Q: The target is an ABC transporter substrate-binding protein from an unclassified Mesorhizobium, possibly just one domain of it.

Target sequence: MRLVQETAAAIAQIRAQFSGRADQPLAVVSMFDDRHVRVYGKGSLFQDVLDRLSLTNAWTAPTDSWGFSMLGIEELVAIGEARVISLDPIPPHVKIRIDQSSLWANLPCVKAGNVRTIPPVWPFGGLAAATRFATFLARA

Starting minibinder: SGFKRLFEAGRELQKSDKSDQEKYEELLRVAREISSDPKAARFLASPIYELIMMGMNLDEYEEQLEKLVKRFQ

This is the structural model for those sequences.
Amino acid sequence: MRLVQETAAAIAQIRAQFSGRADQPLAVVSMFDDRHVRVYGKGSLFQDVLDRLSLTNAWTAPTDSWGFSMLGIEELVAIGEARVISLDPIPPHVKIRIDQSSLWANLPCVKAGNVRTIPPVWPFGGLAAATRFATFLARA
Amino acid sequence: SGFKRLFEAGRELQKSDKSDQEKYEELLRVAREISSDPKAARFLASPIYELIMMGMNLDEYEEQLEKLVKRFQ
């Protein structure tokens, strides 16, 4: 139980760093092609961390048993101008195509300038990954 | 099995000097042997690609990766 308690304590300390930013919903995504996006929701590591940080996940639709959904990129219109946390890695050819995509560019969240990329966190990892995500999110 | 082929491909790619893009494309190619659906193949390849790019020991994740592959089917 010591590792669970240490993780909870670490996340609680990180939570204080969100003062003044905690009220805007955010979505966590990964991109491995230029037409689809993996969006994390209920059942994911990222949802668990968001809950512990008292942050709101902008993606509230049901997810599969792995804690995510694969969407067409255009479906991100559903989150409006919410923050988007994009996890690395993005394959280089995908990044180029996304940067050239008018579909991506016209999403409200992209037009609002609300997309940030953070370093990799393995979505199916354990408690150490949870702390890693919280740390990166506080710096975004 | 298809999972074993995908996992072994990941282990070999992690040791190789191929570029990040070449590693992803090879993982995707092998994943298509498990599923001809391009969307499903991307789901199968990407968790292993993530671990490789993070420098993780794939052997420590074999059981969890196998469970993920089974859930995609």

How does this design sit?

A: All structures and outcomes here are computed predictions, with no experimental check. The binder's third helix lies across a largely aromatic, proline-rich surface formed by target F32, F68, P89, P91, W122 and F124, and also meets the charged D33 and R38. Its second helix reaches target F32, P91 and H93, while its fourth helix and tail rest against target W122, F124 and W66.

Q: What happens with E25T, E50Q and L68F together?

A: They are predicted to destabilize the complex. Originally, binder E25 grazes target H93, L68 rests on target W122 and F124, and E50 forms a salt bridge with target R38 while lying against F32, P89, W122 and P123. Glutamine removes that charge and phenylalanine adds bulk, but the variant has no reliable placement, and no edit can be singled out.

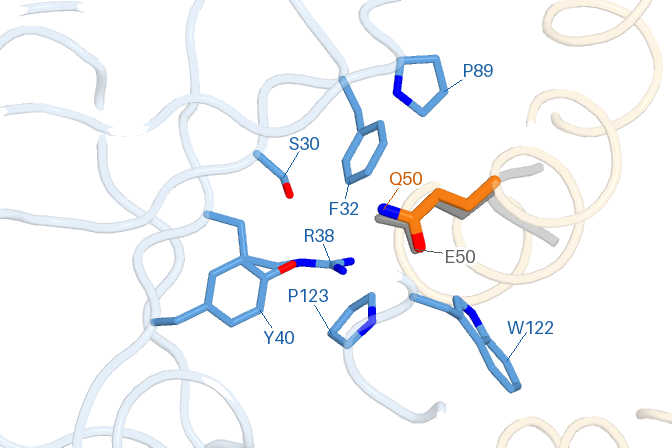
E50Q is shown with target F32, R38, P89 and W122, the old side chain in gray, the new one in orange and target residues in blue. Only one of the repeated predictions is pictured each time, with dashes for its possible hydrogen bonds; the discussion ignores those that don't recur across predictions.

Q: And E50L alone?

A: This too is predicted to destabilize the complex, leaving the binding arrangement uncertain. Leucine might suit the surrounding rings, but like glutamine it cannot form a salt bridge with target R38. Glutamate's charge or shape probably matters here.

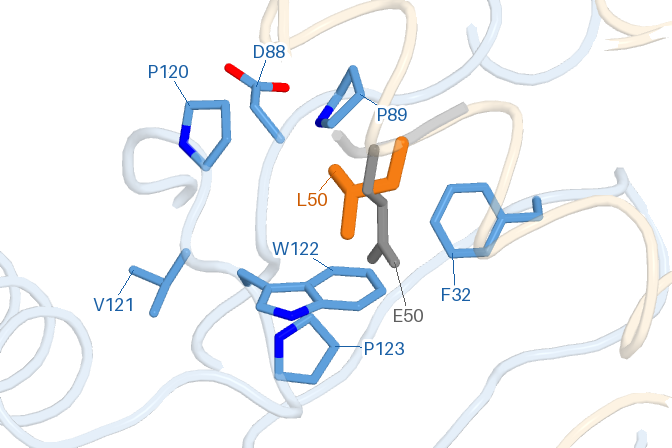
E50L is shown among target F32, P89, W122 and P123.

Q: What about M54I, one turn along the third helix?

A: The prediction is a less stable complex. Methionine lies against target P120 and W122, whereas the isoleucine variant cannot be positioned with confidence. Both are hydrophobic, so isoleucine's branching near the backbone may be the difficulty.

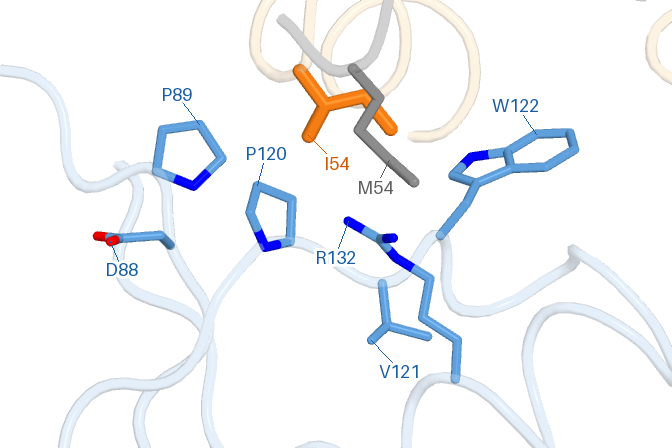
M54I is shown beside target P120, V121 and W122.

Q: How do S46T and P47R fare?

A: The pair is predicted to destabilize the complex. Binder S46 sits against target F32 and hydrogen-bonds to R38, while P47 touches target F124 and makes a backbone hydrogen bond to W122. No dependable arrangement emerges afterward. Either the added methyl or the long, charged arginine could crowd this patch.

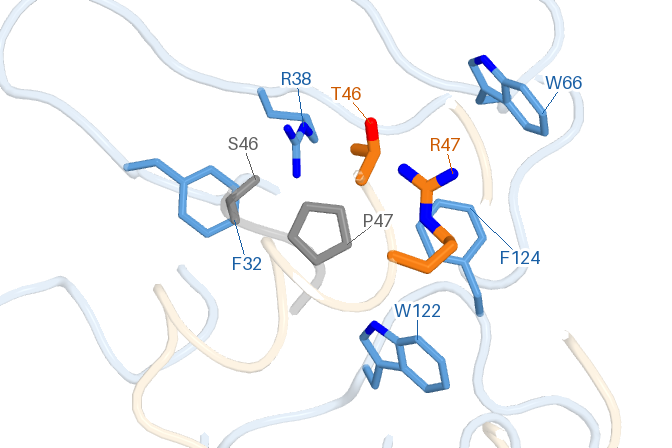
S46T and P47R are shown with target F32, R38, W122 and F124.

Q: What does reversing a charge with E25K do?

A: Predicted stability is essentially unchanged. Glutamate only brushes target H93, and lysine finds no lasting partner, consistent with a peripheral position. Elsewhere, binder F43, P47 and M53 pick up target D64, W66 and P91, respectively, without a net benefit. The starting design remains the best design so far.

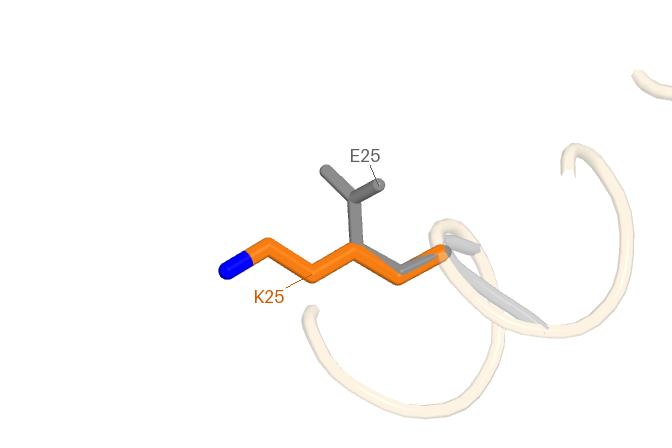
E25K is shown with the old binder laid onto the new pose and no target residue close enough to draw.

Q: And G2I, in the first helix?

A: It is predicted to destabilize the complex, and the variant's placement is unclear. Binder G2 has no consistent contact with the target, so the interface offers no explanation.

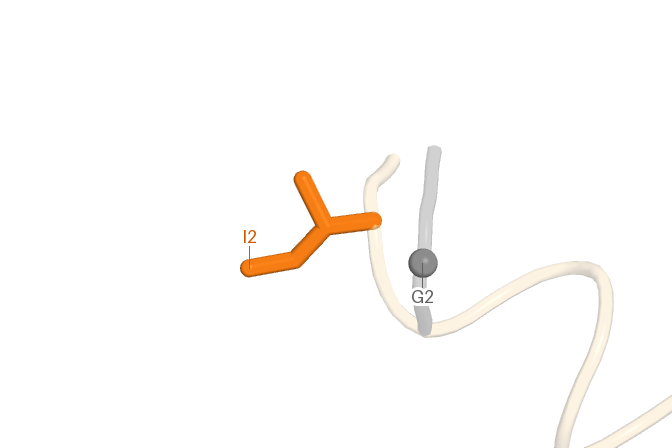
G2I is shown with the variant laid onto the earlier pose and no target residue close enough to draw.

Q: What comes of F43Q?

A: This edit is predicted to stabilize the complex greatly. Phenylalanine leans on target F68, whereas glutamine hydrogen-bonds to target R38 and D64 and touches M70. Its amide can both accept and donate hydrogen bonds, which plausibly suits these oppositely charged neighbors. F43Q is carried forward.

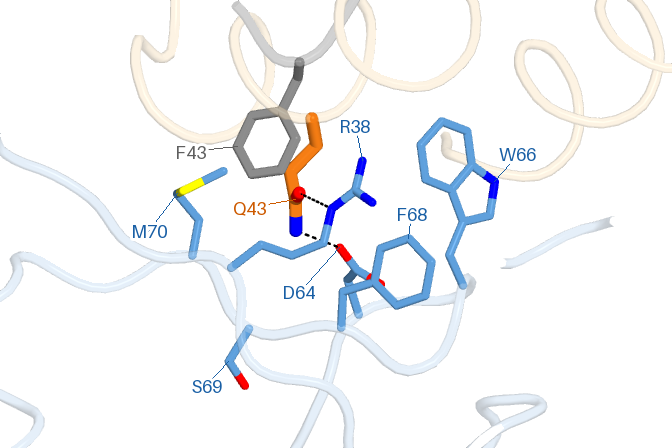
F43Q is shown with target R38, D64, F68 and M70.

Q: On that background, what about Y61L?

A: A large destabilization is predicted, with no trustworthy binding arrangement. Tyrosine, in the binder's fourth helix, rests against target W122. The shorter leucine may fail to replace that broad aromatic surface, so Y61 stays.

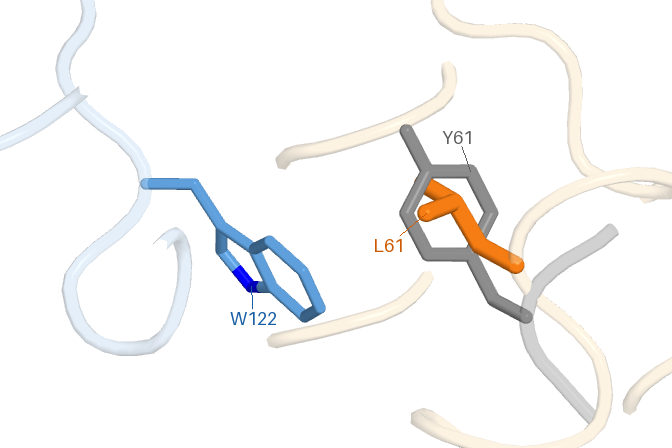
Y61L is shown next to target W122.

Q: How about Q21G with R71K?

A: Together they are predicted to stabilize the complex, and both are kept. Binder Q21 lies against target H93; glycine only skims P92, and binder E25 now hydrogen-bonds to H93. At position 71, a backbone hydrogen bond to target S65 gives way to lysine resting on W66. Binder Q43 also loses target M70. Removing Q21's side chain may make room around H93, but either edit could supply the gain.

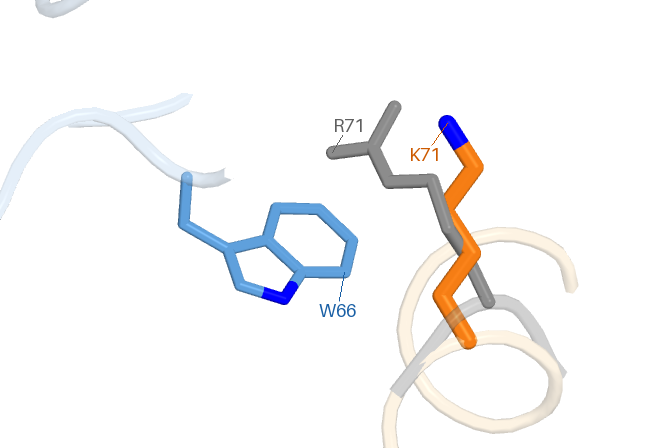
R71K is shown beside target W66, with the old binder laid onto the new pose.

Q: What does R42S do in the third helix?

A: The complex is predicted to become more stable, making this the best design so far. Arginine forms a salt bridge with target D33, which serine hardly reaches, while binder Q43 regains target M70. Perhaps a smaller side chain lets the helix settle better, outweighing the lost charge pairing.

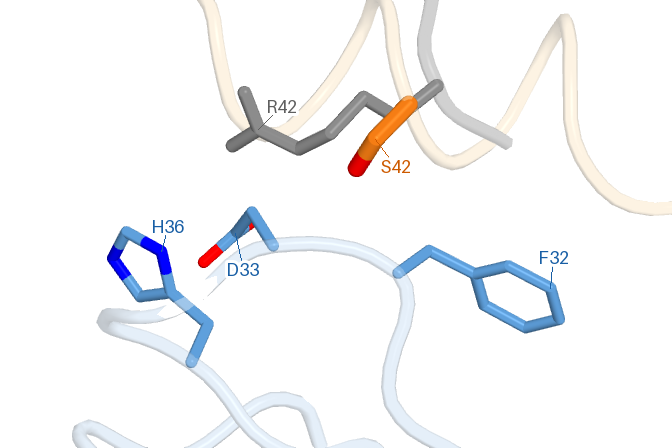
R42S is shown near target F32, D33 and H36.

Q: What about K39W, Q43L and L65Y together?

A: This variant is predicted to stabilize the complex, and all three edits carry forward. Binder W39 covers target H36 and M70 as lysine does, but with a broad ring. Position 43 moves from target M70 to W66 and F68, suitable partners for leucine. Binder Y65 gives up leucine's contact with target W122, while P47 gains W66.

Binder Y24 loses target H93 and its hydrogen bond to the F32 backbone, and E50 loses its salt bridge with target R38. Better hydrophobic packing may compensate, though the edits' contributions cannot be separated.

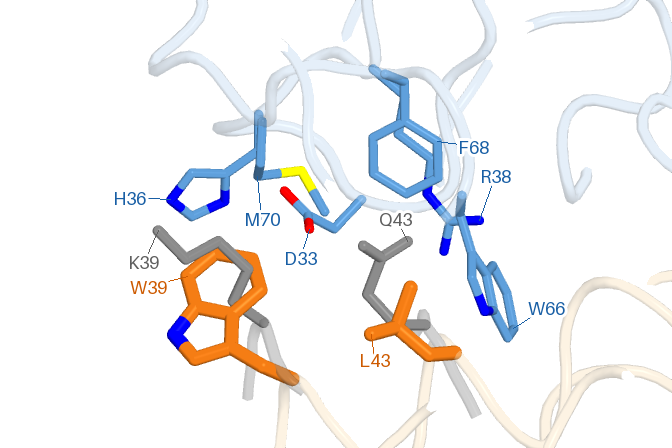
K39W and Q43L are shown with target H36, W66, F68 and M70.

Q: And L43R?

A: It is predicted to leave stability about the same, so leucine stays. Arginine keeps the contacts with target W66 and F68 and adds a salt bridge to D64. The cost of drawing charged groups out of water may cancel that gain.

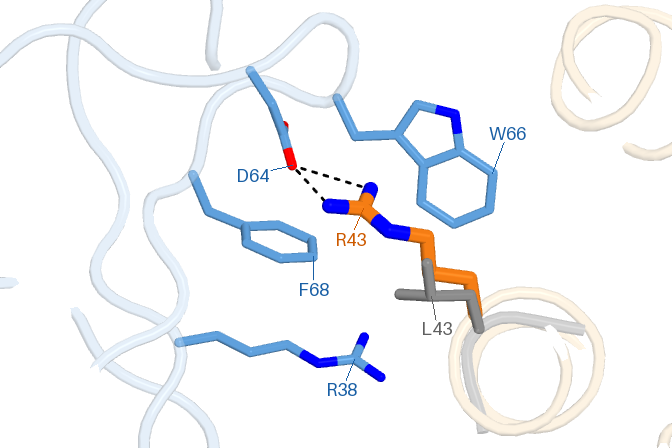
L43R is shown with target R38, D64, W66 and F68.

Q: How do D20E, S42T and M54A fare?

A: No appreciable change in stability is predicted, and none is kept. Binder position 20 touches target P92 with either acid. S42, which by now hydrogen-bonds to target R38, becomes a threonine that only grazes F32 and R38. Alanine at 54 keeps target P120 but loses V121 and W122, while binder Y24 recovers its hydrogen bond to the target F32 backbone. Losses and gains may balance. Given M54I, this hints that position 54 accepts trimming more readily than branching, although the backgrounds differ.

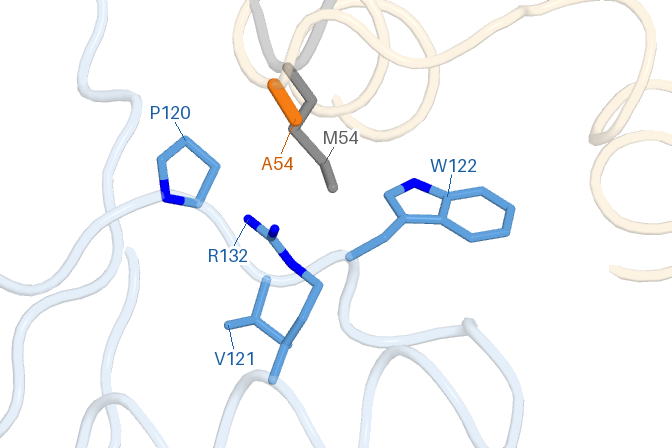
M54A is shown beside target P120, V121 and W122.

Q: What happens with G21A and Y24I in the second helix?

A: They are predicted to destabilize the complex severely, and its arrangement becomes uncertain. Binder G21 just reaches target P92, and Y24 lies against target F32 and P91. Losing tyrosine's flat ring is a plausible cause, but alanine's added methyl could also contribute.

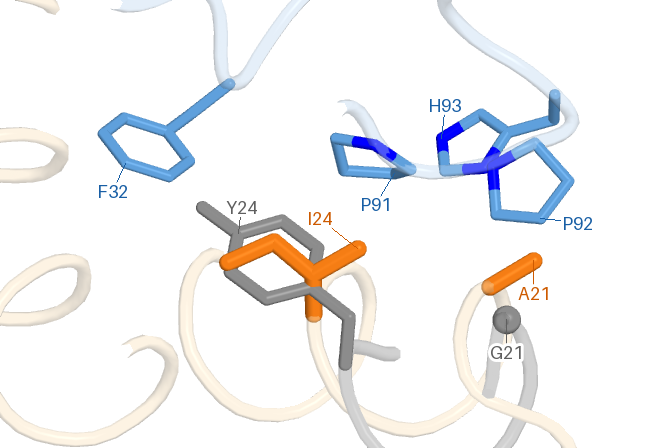
G21A and Y24I are shown with target F32, P91, P92 and H93.

Q: And D20V, W39Y and Y49H?

A: Predicted stability falls sharply, with no convincing placement on the target. Beforehand, binder D20 touches target P92, W39 covers target H36 and M70, and Y49 lies on target P89 and P91. Prolines pack well against aromatic faces, so the smaller, more polar histidine may serve poorly, but the other edits could equally be responsible.

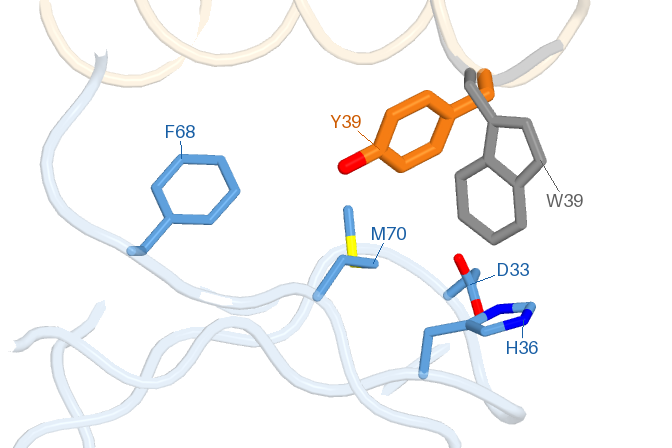
W39Y is shown near target H36, F68 and M70, with the variant laid onto the earlier pose.

Q: What does L51A do?

A: It is predicted to destabilize the complex strongly. Leucine presses against target W122, which alanine scarcely reaches. Binder W39 also loses target H36, and P47 loses target W66, suggesting that leucine's bulk helps seat the whole third helix.

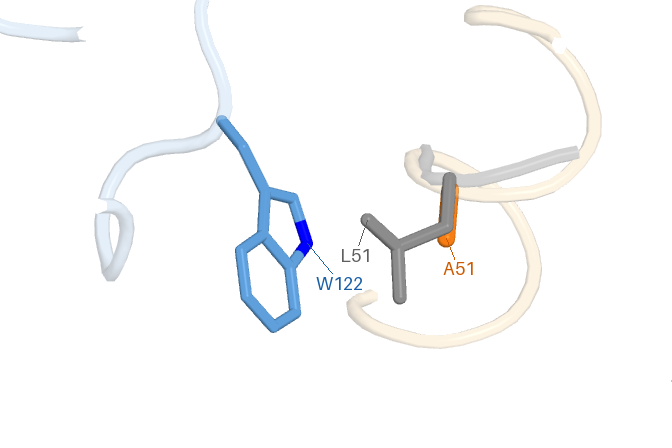
L51A is shown next to target W122.

Q: Which design comes out best overall?

A: The one carrying Q21G, K39W, R42S, F43L, L65Y and R71K. Its interface is modelled with confidence, and the complex is predicted to be far more stable than at the start.

Final sequence: SGFKRLFEAGRELQKSDKSDGEKYEELLRVAREISSDPWAASLLASPIYELIMMGMNLDEYEEQYEKLVKKFQ

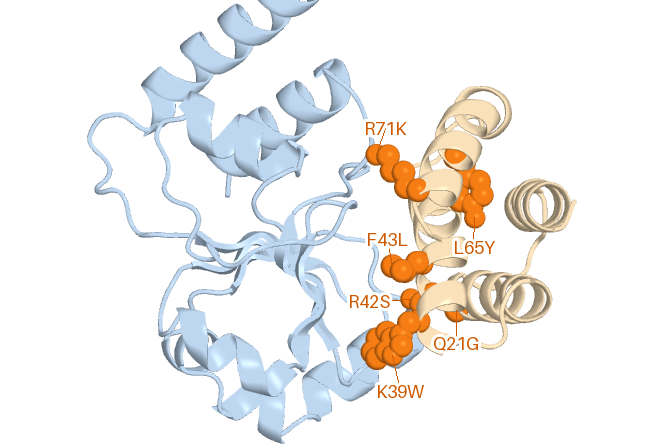
The final complex is shown with the target in pale blue, the binder in pale orange and side chains that differ from the start as orange spheres.

Q: What does this target want from a binder?

A: The predictions favor close packing around target W122, especially a substantial hydrophobic side chain at binder 51 and an aromatic at 61, with P47 and M54 alongside. They favor glutamate at 50, even though its salt bridge does not persist. Tyrosines at 24 and 49 against the target's F32 and prolines, tryptophan at 39 over H36 and M70, and serine at 46 near R38 also look worth keeping, though the evidence comes from combined edits.

Position 42 does better with serine than arginine. Position 43 prefers glutamine to phenylalanine and, in the later background, accepts leucine and arginine about equally. The predictions argue against shrinking L51, putting leucine at 50 or 61 or isoleucine at 2 or 54, and assuming that an extra salt bridge means a more stable complex.